# Mutating a nanobody against a TfoX/Sxy regulator

The target was a Cellulomonas protein of the TfoX/Sxy family, which regulates competence genes. Its sequence may represent a single domain.

Target sequence: MAGGRGTGTSGSAPRDGLLARVDALTAHHEDRETKRMFGGTAVMLDGVMAVAVMRDGLLVRVDPSQGPGLLREPGVEPFVMGGQEGSPGWVRVLAEVLEDDDELEEWVDRGVARARVLGALPDAGTRARRRRAARS

The starting binder was a 117-residue nanobody: EVQLVESGGGLVQPGGSLRLSCAASGGILRLRNAGWFRQAPGKEREFVAAIRAFRGETAYADSVKGRFTISADNSKNTAYLQMNSLKPEDTAVYYCAKRRNGGYADWGQGTLVTVSS

The modelled site on the target was strongly acidic. It covered helical residues between Glu96 and Arg110, along with the loop residues Glu73, Pro74, Gly75 and Asp100.

All structures and binding changes here were computed, and none was observed in an experiment. Each candidate was made from, and compared with, the best design so far. Numbering runs sequentially along each chain, without an antibody scheme.

## Candidate 1: R100Y

The starting nanobody had no reliable pose, so its CDR3 residue Arg100 had no known partner. With tyrosine there, predicted binding was essentially untouched. The pose stayed uncertain, and the mutation was dropped.

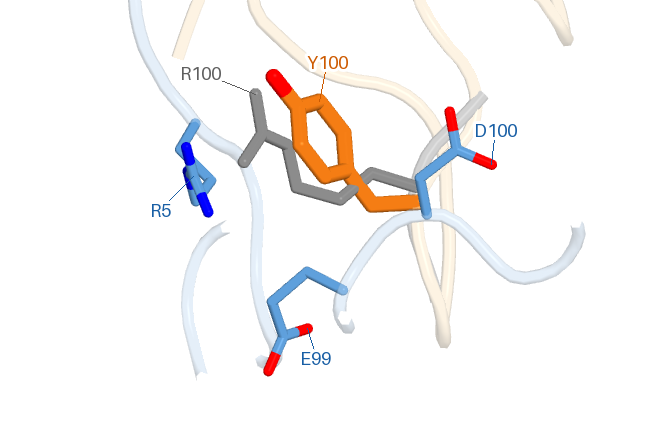
R100Y near target Arg5, Glu99 and Asp100, with the old binder laid onto the new pose (old side chain gray, new orange, target residues blue). Throughout, dashed lines are the polar contacts of just the one model drawn; some don't hold up in repeat predictions, and the text doesn't count them.

## Candidate 2: F54Y/R55S

Neither Phe54 nor Arg55, in CDR2, had defined contacts yet. Changing both gave a worse predicted binder, still without a dependable pose. Losing a positive charge may have hurt against an acidic target.

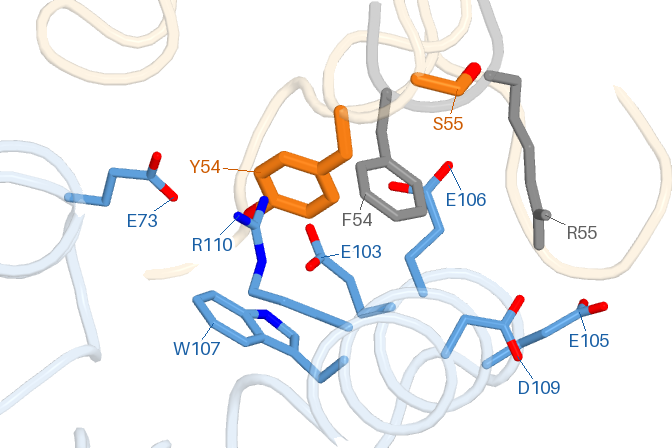
F54Y/R55S with target Glu105, Glu106, Asp109 and Arg110.

## Candidate 3: R30H/R52K

Arg30 in CDR1 and Arg52 in CDR2 also lacked known partners. Checked in silico, replacing them looked like a wash. No convincing pose emerged, so this said little about either position.

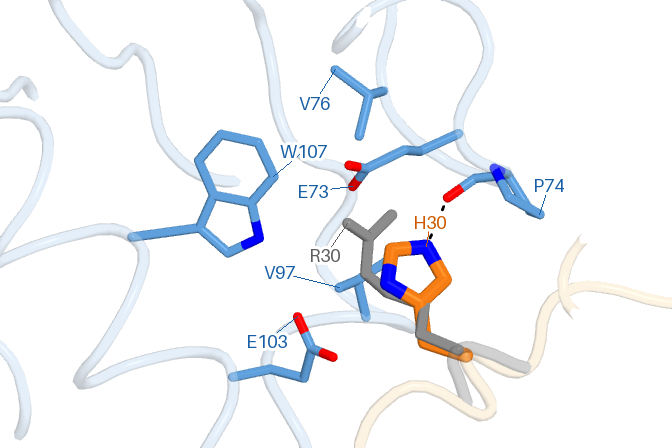
R30H with target Glu73, Pro74, Glu103 and Trp107.

## Candidate 4: L29A

This trimmed Leu29 in CDR1, which had no established contacts. The predicted complex was about as stable as before and remained poorly defined, so the starting design stayed in place.

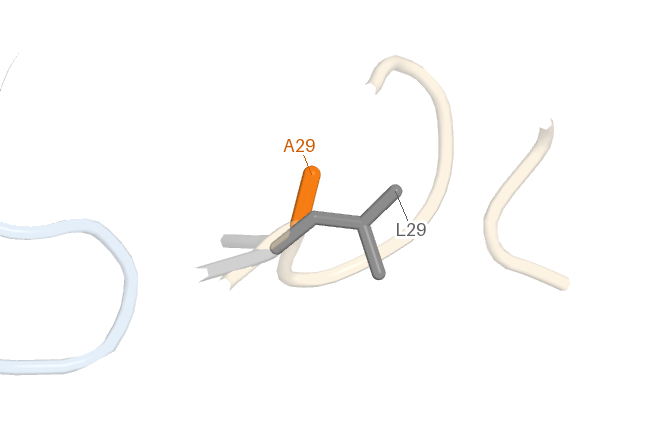
L29A, with no target residue close enough to draw.

## Candidate 5: I28F/R100K

Ile28 in CDR1 and Arg100 in CDR3 had no assigned contacts. Replacing them was expected to raise affinity greatly, and this became the best design so far.

A clear pose appeared. Binder Phe28 lay against target Pro74, Gly75, Glu96 and Val97, and binder Lys100 against target Asp100. A flat ring suits proline, glycine and valine, so it plausibly anchored the loop, though this candidate could not separate the two mutations.

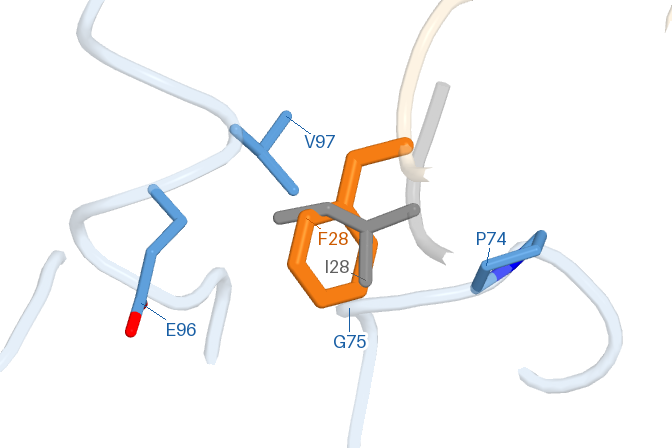
I28F with target Pro74, Gly75, Glu96 and Val97.

## Candidate 6: R52K/F54Y

Binder Arg52 formed salt bridges with target Asp102 and Glu105, while Phe54 rested on target Glu106, Asp109 and Arg110. With both mutated, binding would probably have been badly compromised.

The pose dissolved. Lysine keeps the charge, but may have been unable to span two carboxylates as arginine's broad guanidinium group can.

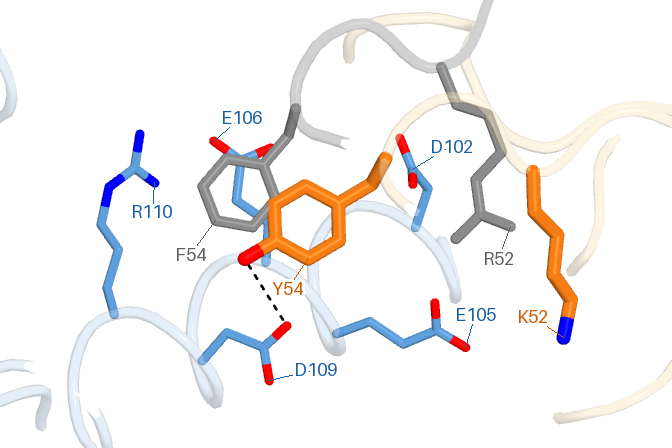
R52K/F54Y with target Asp102, Glu105, Glu106, Asp109 and Arg110.

## Candidate 7: F54Y/K100Y/D106N

Binder Phe54 sat on the target's helix, Lys100 touched target Asp100, and Asp106 in CDR3 had no lasting contact. The result was a better predicted binder, and all three mutations were carried forward.

Tyr54 kept the packing and added a hydrogen bond to target Asp109. Tyr100 still leaned on target Asp100, and Asn106 remained unengaged. The pose shifted, costing salt bridges from binder Arg52 to target Glu105 and binder Arg55 to target Asp109, plus Asn101's hydrogen bond to the target backbone. The new hydroxyl and the removal of a negative charge may both have helped.

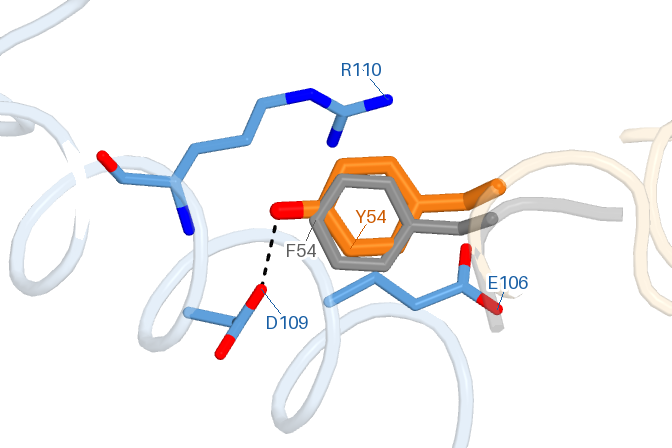
F54Y with target Glu106, Asp109 and Arg110.

## Candidate 8: R30W/Y54H/G102R

Binder Arg30 packed against target Glu73 and Glu103, forming a salt bridge with the former. Tyr54 bonded to target Asp109, while Gly102 in CDR3 touched nothing consistently. In silico, this triple looked like a major downgrade.

No reliable pose survived. Disturbing two contact points at once probably outweighed the added arginine.

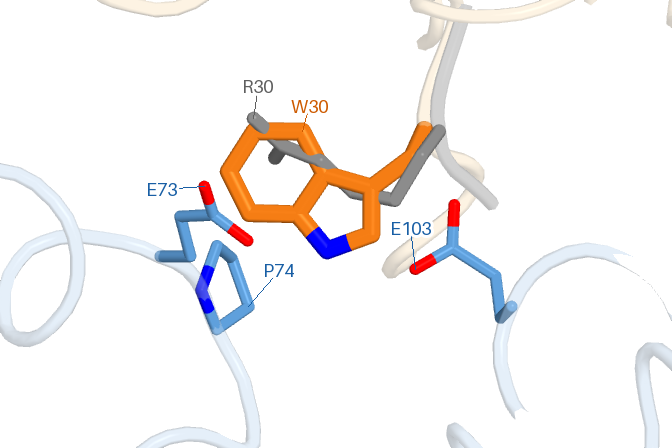
R30W, laid onto the earlier design's pose, with target Glu73, Pro74 and Glu103.

## Candidate 9: R55L

Binder Arg55 formed a salt bridge with target Glu105. Swapping it for leucine stabilized the modelled complex, giving a new best design so far.

Leu55 only grazed target Glu106. However, binder Arg52 now packed against target Asp102 and gained salt bridges to Glu105 and Glu106. The two arginines may have been competing for the same acidic patch.

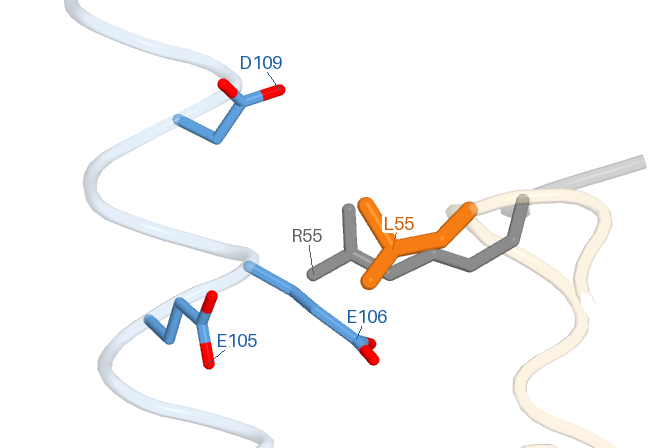
R55L with target Glu105, Glu106 and Asp109.

## Candidate 10: R30N/Y54F/L55H

Binder Arg30 paired with target Glu73, Tyr54 hydrogen-bonded to target Asp109 and the Arg110 backbone, and Leu55 made only glancing contact. These mutations were expected to lower affinity sharply.

In a shifted pose, Asn30 hydrogen-bonded to target Glu103 and His55 to target Asp102, while Phe54 moved onto target Asp102, Glu103 and Glu106. The new bonds apparently could not replace the tyrosine's bonds or the lost salt bridges, including binder Arg32's to target Glu106.

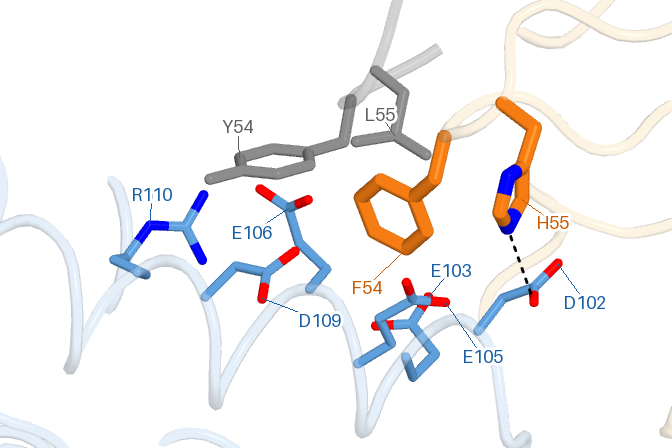
Y54F/L55H with target Asp102, Glu103, Glu106, Asp109 and Arg110.

## Candidate 11: F28H/R30K/A105G

Binder Phe28 covered the target's Pro74 patch, Arg30 engaged target Glu73 and Glu103, and Ala105 in CDR3 had no steady partner. With all three changed, predicted binding was severely compromised.

The pose became uncertain. Histidine is smaller and more polar than phenylalanine, and lysine shorter than arginine, so either could have loosened CDR1.

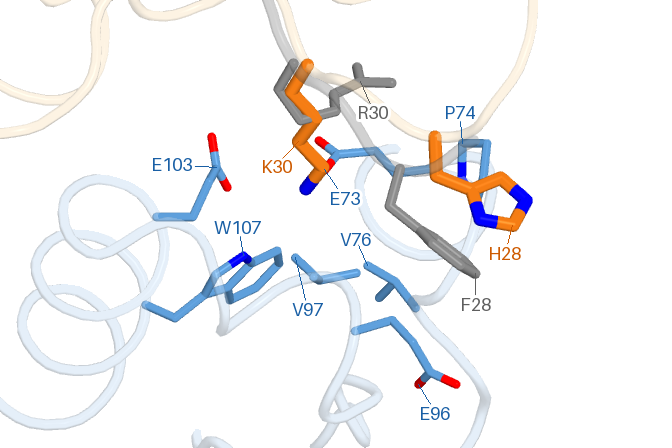
F28H/R30K, laid onto the earlier design's pose, with target Glu73, Pro74, Val97 and Glu103.

## Candidate 12: F28I/N106D

This restored two starting residues, replacing binder Phe28 on the target's Pro74 patch and the unengaged Asn106. It gave a far worse predicted binder.

The nanobody docked differently, with Ile28 touching target Pro74, Glu96 and Val97 but not Gly75. Poorer packing or the restored negative charge could have been responsible.

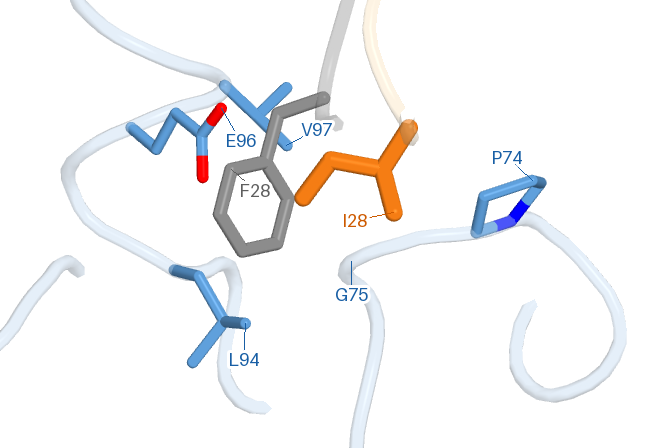
F28I with target Pro74, Gly75, Leu94, Glu96 and Val97.

## Candidate 13: R30S/L55P/R99K

Binder Arg30 and Arg99 formed salt bridges with target Glu73 and Asp102 respectively, while Leu55 brushed target Glu106. Checked computationally, the trio looked like a steep downgrade.

No dependable pose remained. Two salt bridges were put at risk, and proline may also have distorted CDR2.

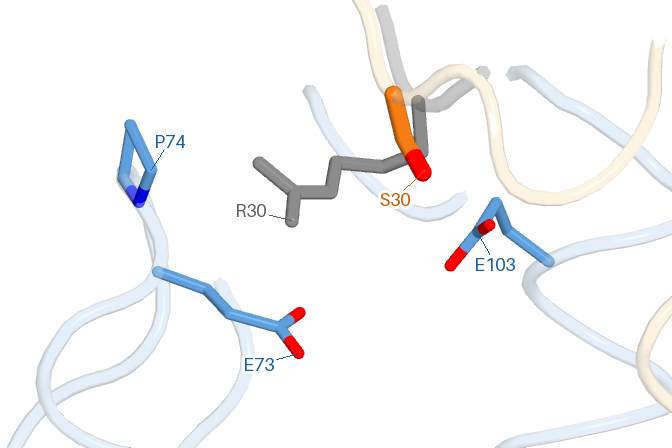
R30S, laid onto the earlier design's pose, with target Glu73, Pro74 and Glu103.

## Candidate 14: F28I

Here the only change was to binder Phe28, which lay on target Pro74, Gly75, Glu96 and Val97. Isoleucine strongly destabilized the predicted complex.

Ile28 touched target Leu94 instead of Val97, and the pose shifted. Binder Arg30 gained contacts, but Asn33 lost its hydrogen bond to target Glu106, and Arg52 its packing on target Asp102 and salt bridge to Glu105. This single mutation showed that Phe28 mattered, perhaps because its ring positioned the other loops.

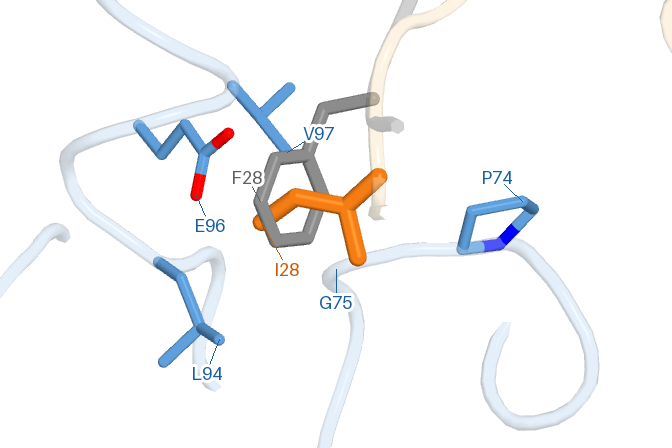
F28I with target Pro74, Gly75, Leu94, Glu96 and Val97.

## Candidate 15: Y54L/N101W/A105V

Binder Tyr54 gripped the target's helix, Asn101 made a backbone hydrogen bond to target Asp102, and Ala105 had no regular contact. The combination was expected to lower affinity greatly.

The pose was lost. Leucine cannot supply tyrosine's hydroxyl bonds, and the bulkier CDR3 residues may not have fitted.

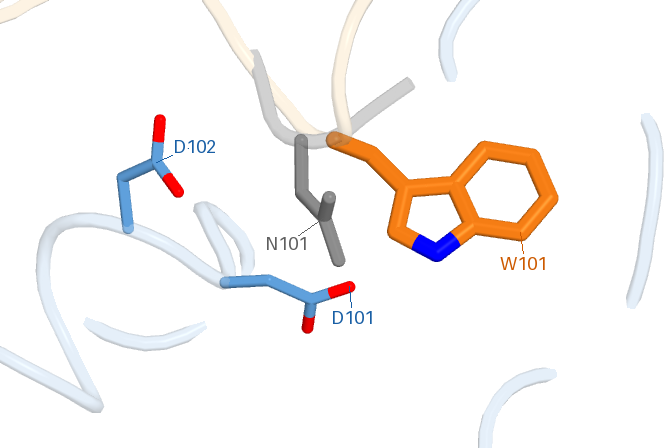
N101W, laid onto the earlier design's pose, with target Asp101 and Asp102.

## Candidate 16: F28I/R32N/N106D

Besides binder Phe28 on the Pro74 patch and the unengaged Asn106, this changed Arg32 in CDR1. It formed salt bridges with target Glu73, Glu103 and Glu106, though it sat near the like-charged target Arg110. With these mutations, binding would probably have been compromised.

In a different pose, Ile28 kept the ring's partners, while Asn32 only skimmed the target's acids. The contacts did not explain why the predicted loss was milder than for F28I/N106D.

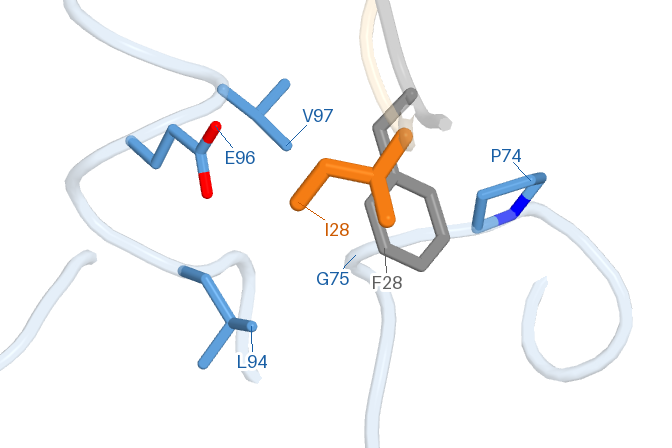
F28I with target Pro74, Gly75, Glu96 and Val97, the old binder laid onto the new pose.

## Candidate 17: R52K/N106D

Binder Arg52 bridged target Asp102, Glu105 and Glu106, whereas Asn106 had no stable partner. Mutating both gave a much worse predicted binder, with no trustworthy pose. As in candidate 6, lysine seemed a poor substitute, although R52K was never tried alone.

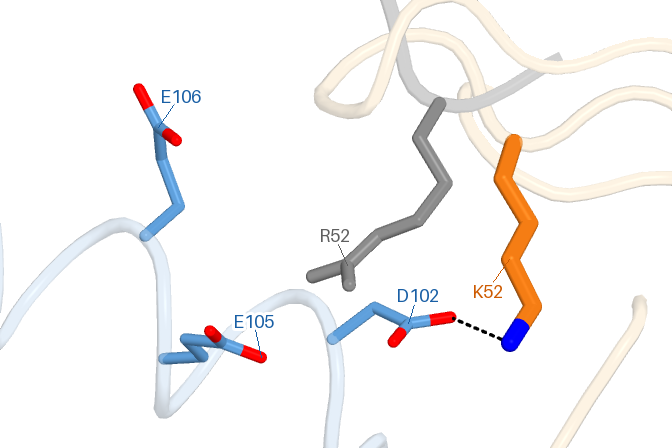
R52K with target Asp102, Glu105 and Glu106.

## What this target wants

Candidate 9 was the best overall, carrying I28F/F54Y/R55L/R100Y/D106N. It had a confidently modelled interface and was predicted to bind far better than the start.

Final sequence: EVQLVESGGGLVQPGGSLRLSCAASGGFLRLRNAGWFRQAPGKEREFVAAIRAYLGETAYADSVKGRFTISADNSKNTAYLQMNSLKPEDTAVYYCAKRYNGGYANWGQGTLVTVSS

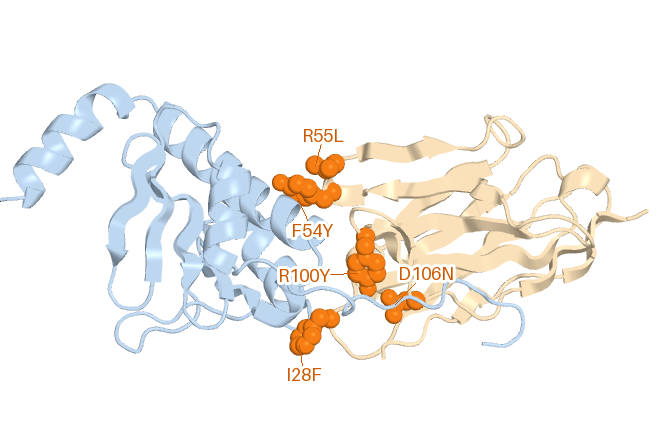
The final complex, with the target pale blue, the binder pale orange and side chains that differ from the start as orange spheres.

The predictions favored aromatic residues flanking a positively charged center. Binder Phe28 covered the target's Pro74 and Val97 patch, while Tyr54 packed on the helix and hydrogen-bonded to target Asp109 and Arg110. Between them, binder Arg30, Arg32, Arg52, Lys98 and Arg99 paired with the target's acids. Asn33, Asn101 and framework Asn74 added hydrogen bonds, and Tyr100 rested on target Asp100.

The clearest thing to avoid was trading Phe28 for isoleucine. Once a pose existed, the predictions also disfavored every candidate that replaced an arginine at 30, 32, 52 or 99, even with lysine, or removed Tyr54, although those mutations always came with others. More positive charge was not always preferred, since binder position 55 did better with leucine than arginine.